# Nanobody substitutions against the sulfur reduction protein DsrE

The target was the archaeal sulfur reduction protein DsrE.

Target sequence: MKVVIVVLDPPSSDRARKIMGLLEELAGLGTEVSVYFLGDGVYWGIKGCLDRFANSRAEFFVEEGDLEARGIQREILSERVNIVSEIVERLVYEIMERAERVISV

Starting nanobody, numbered sequentially along the chain: EVQLVESGGGLVQPGGSLRLSCVGSGRNFNLYTLGWYRQAPGQEPEFLARITSDGSAKYADSVKGRFTISRDLAKSTVYLQMDYLKPEDTAVYYCNALDLRTFRLAWGQGTQVTVSS

Predicted complex (target, then binder):
């Protein structure tokens, strides 16, 4: 089973925090989880926010343009995130061709 | 949220053709990536085709060359032309729409296609 999670809300959002909590449970069950941070969601990529997932199999992605727009420098990003450009094309592929379930928040 | 209604399913002989339609309610149909899936009983849904907002199409290998996705934005409709149908194509066919602003996915109710002698 593959789950794609799209996070548009920042870490200050209760909804986003609840969904990220579900991620920990899903990844612990061996579910393939890919998390995409867009817009204000890219703040999740800052060091500290993903520490509880250090041993998780989940993959984390941040949109390069959204980082630049917010002035977020690479040196403050967690090593767990993959910086990607053209994330929309990747999400269309993941959502329309690969994922069995999509959660967007 | 867009609502989708499929039509055009039915019974067809092997080797035959069928055209499915999916009509969307609401505005801004051009802002969606549109797709077709199918599901046979007891099986997982299978991706068939998608058409992006710029009109580019992509197909699953299993149907490439036999199925063609197209759209008519003026009618808010996406089509699936299915040619050289086989008994293995028997399934419920669903259209869906991905909103590129929110990444929310809407599904139609499905239409049955049966390919039988």

All structures and binding outcomes described here were computed, not measured.

## 1. Thr33→Ser and Leu105→Gly

In the starting nanobody, Thr33 in the CDR1 loop rested against target Met96, and Leu105 in CDR3 against target Ile95. Shortening both made the modelled interaction much weaker. The variant could not be placed reliably on DsrE, perhaps because both substitutions removed nonpolar surface.

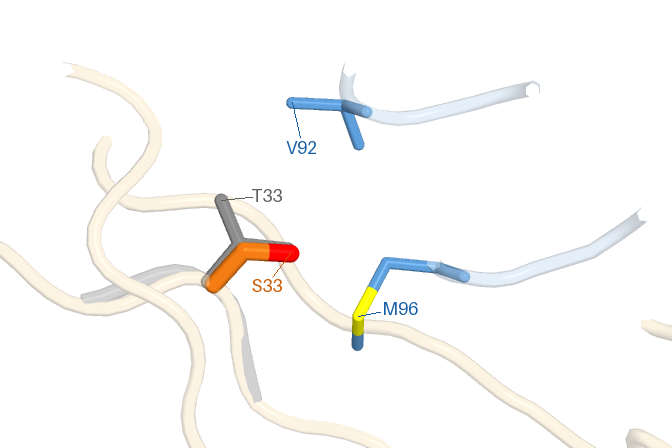
Thr33→Ser overlaid on the earlier pose, with the old side chain gray, the new one orange, and target Val92 and Met96 blue. Dashes in these pictures mark polar contacts in a single prediction; the description keeps to bonds found in a majority of the models.

## 2. Thr33→Ile and Asp99→Tyr

Binder Thr33, next to target Met96, was enlarged along with CDR3 Asp99, which had no consistent target partner. This variant scored below the starting design. Its binding position was uncertain, leaving no contacts to explain the decline.

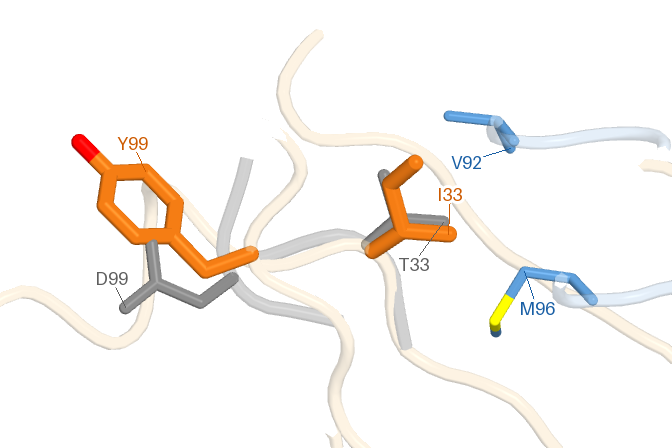
Thr33→Ile and Asp99→Tyr overlaid on the earlier pose, with target Val92 and Met96.

## 3. Lys58→Arg and Asn96→Arg

Lys58 in CDR2 lay against target Glu97 and formed a salt bridge with it, while CDR3 Asn96 only grazed target Met96. With both arginines, the modelled interaction grew stronger, and the variant became the current lead.

Binder Arg58 kept the salt bridge without the close packing, and Arg96 still made only marginal contact. Arginine spreads its charge over a broader group than lysine, which may have suited the glutamate, but the contacts did not reveal which substitution helped.

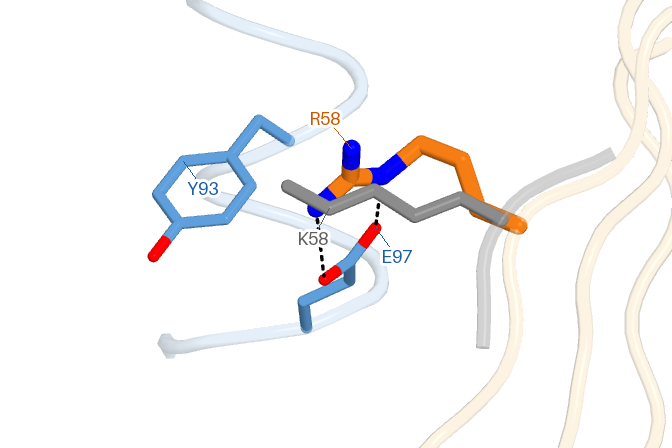
Lys58→Arg beside target Tyr93 and Glu97.

## 4. Arg58→Lys and Arg104→Gly

Binder Arg58, paired with target Glu97, reverted to lysine, and CDR3 Arg104, near the similarly charged target Arg15, lost its side chain. The pair scored below the current lead.

Lys58 retained the salt bridge, and binder Thr102 gained a backbone hydrogen bond to target Ser104. However, binder Arg50 and Phe103 lost their packing against target Met96 and Val88, respectively. Those losses may have outweighed any relief from charge repulsion.

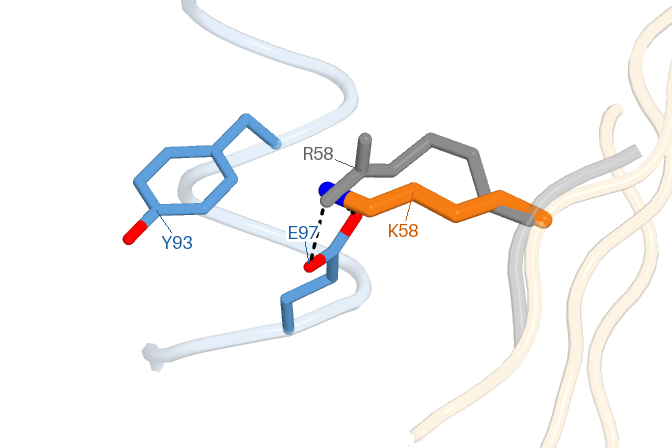
Arg58→Lys beside target Tyr93 and Glu97.

## 5. Arg96→Ser and Phe103→Asn

Binder Arg96 brushed target Met96. CDR3 Phe103 nestled among target Val6, Leu38, Val88, Leu91 and Ile95, with a backbone hydrogen bond to target Ser104. Replacing both weakened the modelled interaction sharply, and no dependable arrangement emerged. Small, polar asparagine was probably a poor match for this hydrophobic pocket between the target's helix and strands.

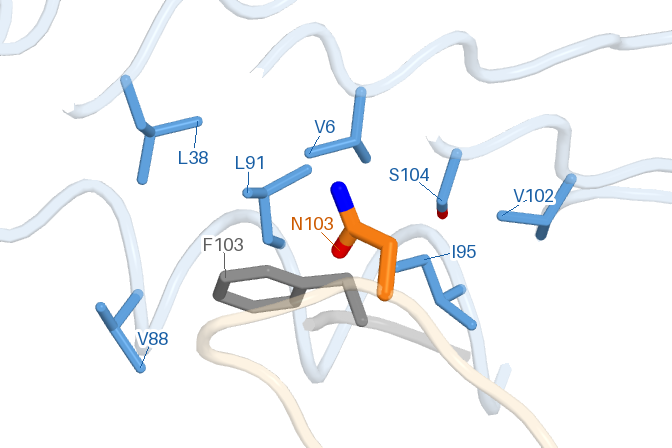
Phe103→Asn overlaid on the earlier pose, with target Val6, Leu38, Val88, Leu91, Ile95, Val102 and Ser104.

## 6. Leu34→Asp and Phe103→Ile

CDR1 Leu34 scarcely reached target Met96, whereas binder Phe103 occupied the pocket. The variant scored far below the current lead and had no well-defined binding mode. Isoleucine is hydrophobic but may have been too short to replace the ring. Aspartate could also have disturbed the nanobody's fold, since position 34 usually faces inward.

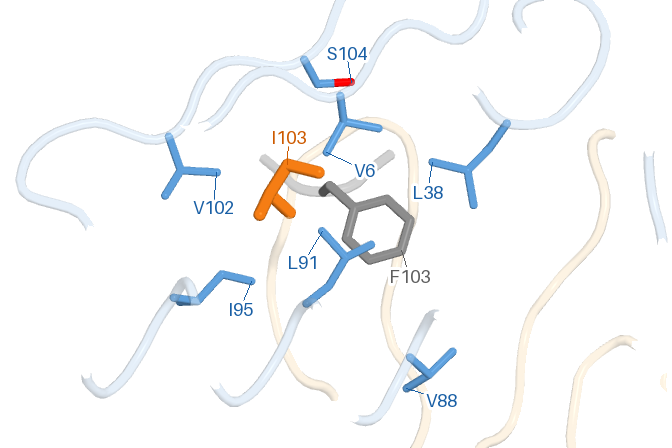
Phe103→Ile among target Val6, Leu38, Val88, Leu91, Ile95, Val102 and Ser104.

## 7. Phe103→Tyr and Leu105→Phe

The binder's pocket residue Phe103 gained a hydroxyl, and Leu105, which touched target Ile95, became aromatic. A much weaker modelled interaction followed.

Tyr103 stayed in the pocket but lost its contact with target Val88 and its backbone bond to target Ser104. Phe105 met target Val102 instead of Ile95, and binder Arg96 gained a hydrogen bond to the Ile95 backbone. Burying a hydroxyl among nonpolar groups may have been costly, or the bulkier Phe105 may have displaced the loop.

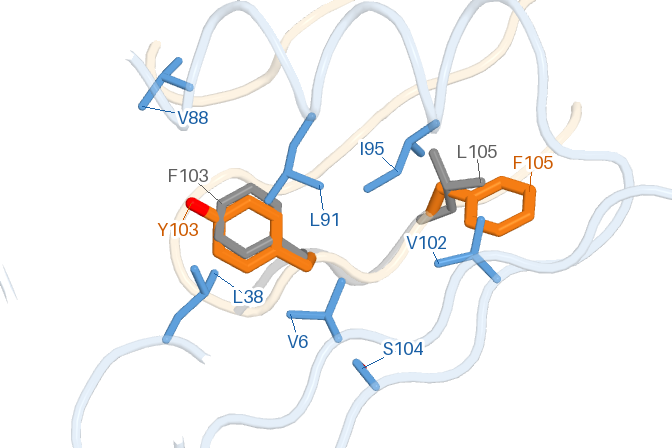
Phe103→Tyr and Leu105→Phe with target Val6, Leu38, Val88, Leu91, Ile95, Val102 and Ser104.

## 8. Gly35→Val and Arg50→Ile

CDR1 Gly35 lay just within reach of target Met96. CDR2 Arg50 leaned on target Val92 and Met96 and formed salt bridges with Glu89 and Glu97. This combination scored far below the current lead, with no trustworthy placement. Isoleucine cannot form salt bridges, and valine may have crowded the methionine, so either could have been responsible.

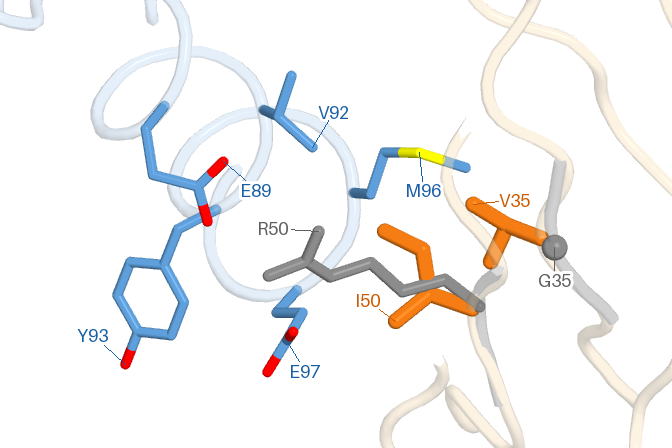
Arg50→Ile and Gly35→Val overlaid on the earlier pose, with target Glu89, Val92, Tyr93, Met96 and Glu97.

## 9. Thr33→Phe and Thr102→Arg

In the current lead, Thr33 contacted target Val92 and Met96, while CDR3 Thr102 skimmed target Leu8 and Ser104. Enlarging both left the modelled interaction far weaker and its geometry unresolved. Serine, isoleucine and phenylalanine at binder position 33 had all accompanied losses, suggesting a preference for threonine's size and polarity, although none was tested alone.

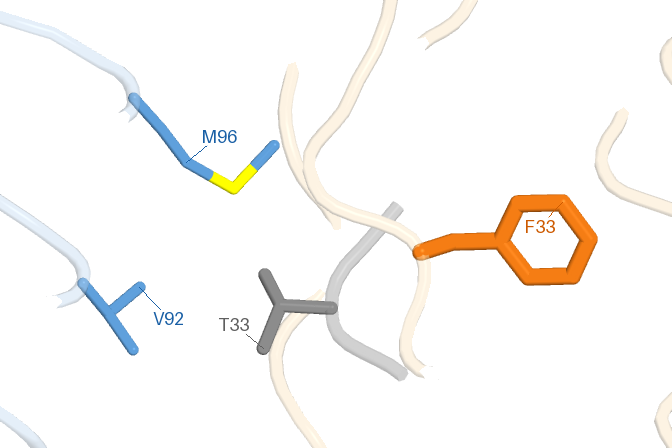
Thr33→Phe overlaid on the earlier pose, with target Val92 and Met96.

## 10. Gly35→Val and Thr102→Val

Valine replaced two lightly engaged binder residues, Gly35 near target Met96 and Thr102 near target Leu8 and Ser104. The result scored far below the current lead and could not be positioned with confidence. Valine resembles threonine in shape, so crowding at position 35 seemed plausible, though the lost hydroxyl could also have mattered.

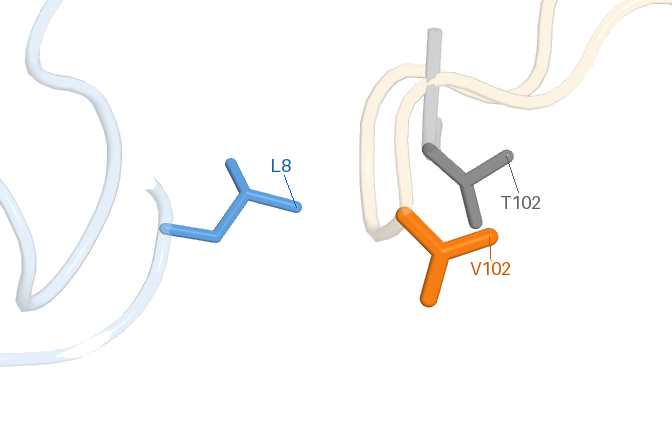
Thr102→Val near target Leu8.

## 11. Arg58→Lys and Thr102→Pro

Binder Arg58 formed a salt bridge with target Glu97, and binder Thr102 sat at the interface's edge. Here the modelled interaction weakened greatly, leaving no reliable structure of the complex. Lysine had maintained the bridge before, which cast suspicion on proline: it restricts the backbone and might have distorted CDR3 beside Phe103.

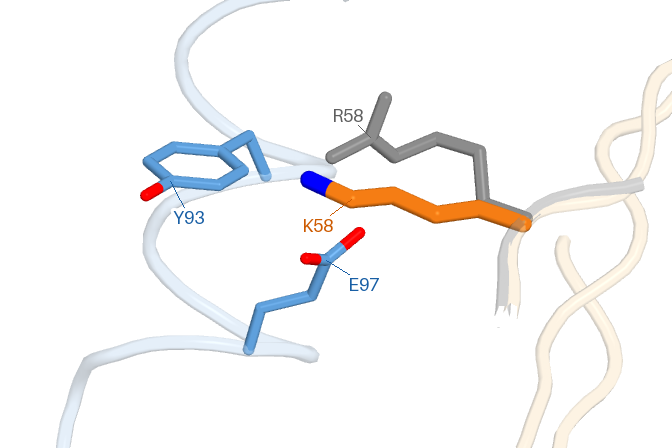
Arg58→Lys overlaid on the earlier pose, with target Tyr93 and Glu97.

## 12. Leu100→Met and Phe103→Ala

CDR3 Leu100 made glancing contact with target Val88 and Val92, while binder Phe103 reached into the pocket. Their replacements scored far below the current lead. The new contacts were uncertain, but alanine's methyl group would probably have left the pocket largely empty.

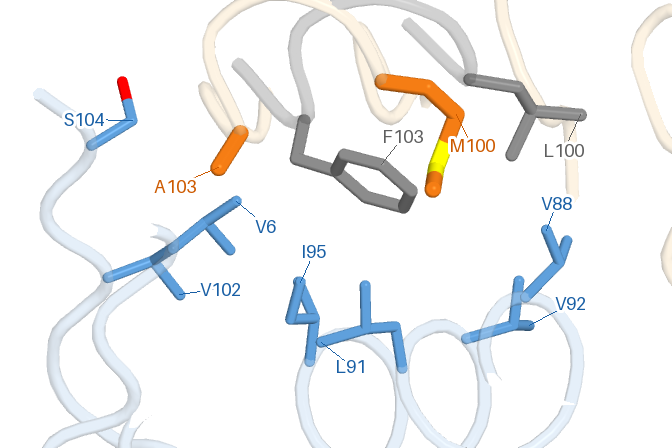
Phe103→Ala and Leu100→Met with target Val6, Val88, Leu91, Val92, Ile95, Val102 and Ser104.

## 13. Phe103→Trp and Arg104→Thr

Binder Phe103 received a larger ring system in the pocket, and binder Arg104, near target Arg15, became neutral. The modelled interaction strengthened, and both substitutions joined Arg58 and Arg96 in the current lead.

Trp103 preserved the pocket contacts and backbone bond while also reaching target Val92. Thr104 only brushed target Ser104, and binder Leu105 gained contact with target Val102. Fuller occupation of the pocket was a likely benefit, though reduced repulsion may have contributed.

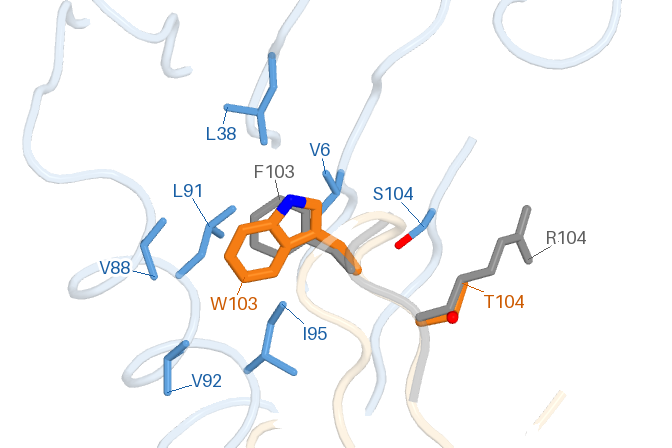
Phe103→Trp and Arg104→Thr with target Val6, Leu38, Val88, Leu91, Val92, Ile95 and Ser104.

## 14. Arg50→Gly and Arg58→Leu

Both CDR2 arginines formed salt bridges with target Glu97, and Arg50 also covered target Val92 and Met96. Without them, the variant scored far below the current lead and lacked a credible binding position. The glutamate had presumably lost its charged partners, and the helix some of its packing.

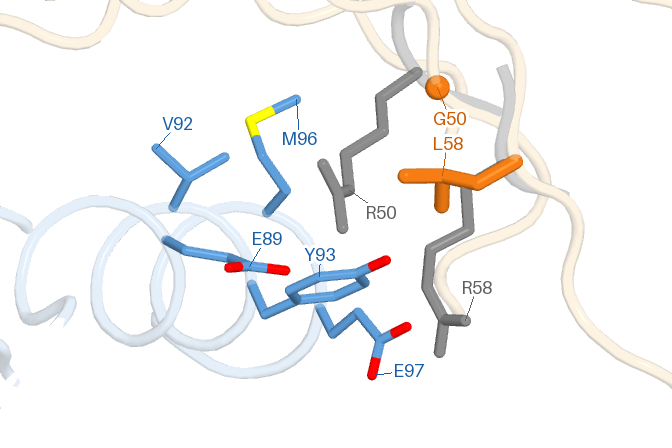
Arg50→Gly and Arg58→Leu with target Glu89, Val92, Tyr93, Met96 and Glu97.

## 15. Thr104→Arg and Leu105→Asp

Binder Thr104 grazed target Ser104, while binder Leu105 rested against target Ile95 and Val102. The charged pair scored above the current lead and replaced it.

Arg104 remained peripheral, Asp105 kept only the Val102 contact, and binder Arg96 gained a hydrogen bond to the backbone of target Ile95. Aspartate may have helped orient Arg96. That bond had also appeared in variant 7, however, so it did not guarantee improvement.

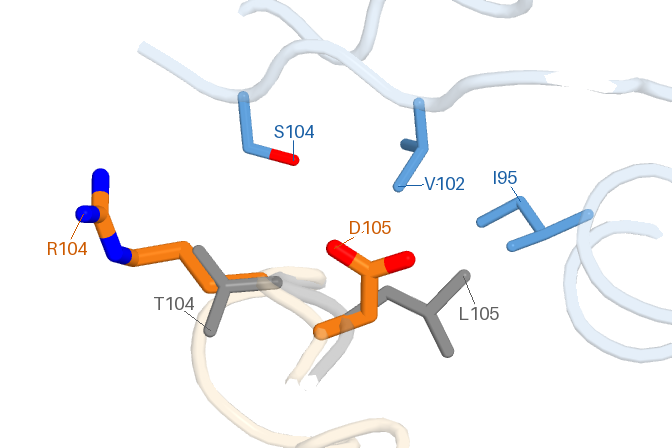
Leu105→Asp and Thr104→Arg with target Ile95, Val102 and Ser104.

## 16. Arg50→Phe and Trp103→Phe

Phenylalanine replaced binder Arg50, a partner of target Glu97, and binder Trp103 in the pocket. The modelled interaction became weaker.

Phe50 lay along target Val92, Tyr93, Met96 and Glu97 but offered no salt bridge. Phe103 kept the backbone bond yet fell short of target Val92 and Ile95. Added packing along the helix apparently did not offset these losses.

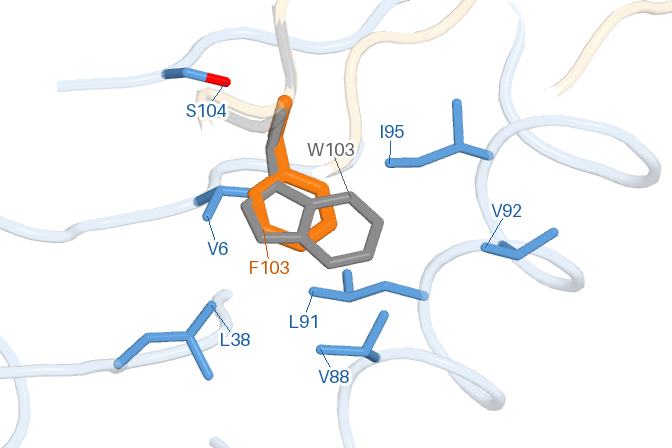
Trp103→Phe with target Val6, Leu38, Val88, Leu91, Val92, Ile95 and Ser104.

## 17. Leu100→Met and Asp105→Leu

Binder Leu100 lightly touched target Val88 and Val92, and binder Asp105 sat against target Val102. This variant scored far below the current lead.

Met100 settled against Val92 and Leu105 kept the Val102 contact, but binder Arg96 lost its hydrogen bond to target Ile95. This mirrored variant 15 and supported an indirect role for Asp105, although a cost from methionine could not be excluded.

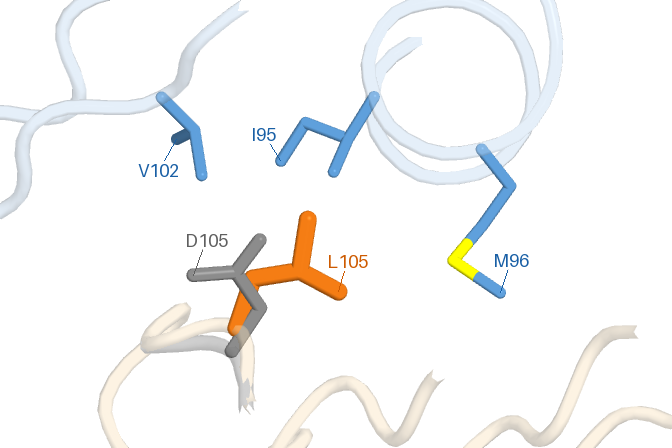
Asp105→Leu with target Ile95, Met96 and Val102.

## 18. Gly35→Arg and Arg96→Lys

Binder Gly35 bordered target Met96, and binder Arg96 donated the hydrogen bond to target Ile95. Changing both greatly weakened the modelled interaction, and no clear binding mode remained. Arginine, like valine earlier, may have been too large for position 35, while lysine may not have reproduced the bond.

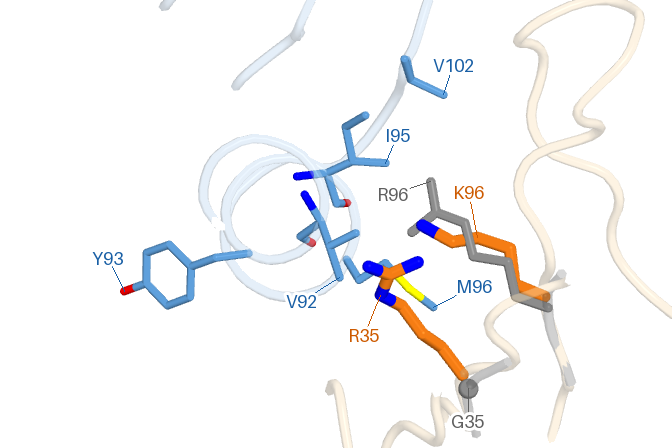
Arg96→Lys and Gly35→Arg overlaid on the earlier pose, with target Val92, Tyr93, Ile95, Met96 and Val102.

## 19. Arg50→Phe and Arg104→Asn

Binder Arg50 contacted target Val92 and Met96 and paired with Glu97, whereas binder Arg104 hardly reached target Ser104. The variant scored below the current lead.

Phe50 preserved the nonpolar contacts, Asn104 stayed peripheral, and binder Arg58 and Arg96 gained packing against the helix. As in variant 16, the missing salt bridge was a likely cost.

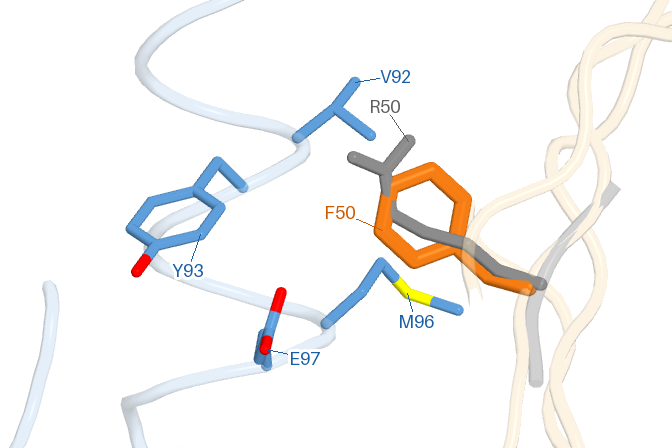
Arg50→Phe with target Val92, Tyr93, Met96 and Glu97.

## The final design and what the predictions favored

Variant 15 was the best design overall, carrying Lys58→Arg, Asn96→Arg, Phe103→Trp and Leu105→Asp. It scored far above the starting nanobody, and its interface was predicted with confidence.

Final sequence: EVQLVESGGGLVQPGGSLRLSCVGSGRNFNLYTLGWYRQAPGQEPEFLARITSDGSARYADSVKGRFTISRDLAKSTVYLQMDYLKPEDTAVYYCRALDLRTWRDAWGQGTQVTVSS

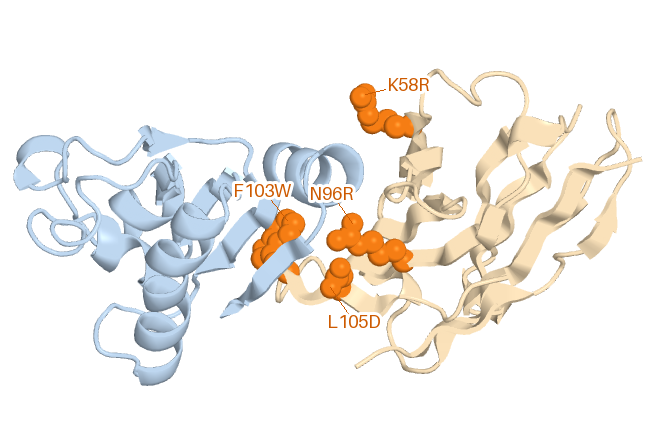
The final complex, with the target pale blue, the binder pale orange and side chains that differ from the start as orange spheres.

The predictions favored a large, mostly nonpolar aromatic residue at binder position 103. Tryptophan filled the pocket lined by target Val6, Leu38, Val88, Leu91, Val92 and Ile95 while keeping the backbone bond to target Ser104. They also favored arginines at binder positions 50 and 58 opposite target Glu97, and binder Arg96 bonded to the target Ile95 backbone, accompanied by Asp105.

Binder Thr33, Tyr37 and Leu98 surrounded target Met96, and binder Phe47 lay against target Glu97. Of these, only Thr33 was varied.

Because substitutions always came in pairs, the cautions remained inferences. The predictions argued against smaller residues or tyrosine at binder position 103, uncharged replacements for the CDR2 arginines, added bulk at Gly35, and replacing Thr33 or Thr102.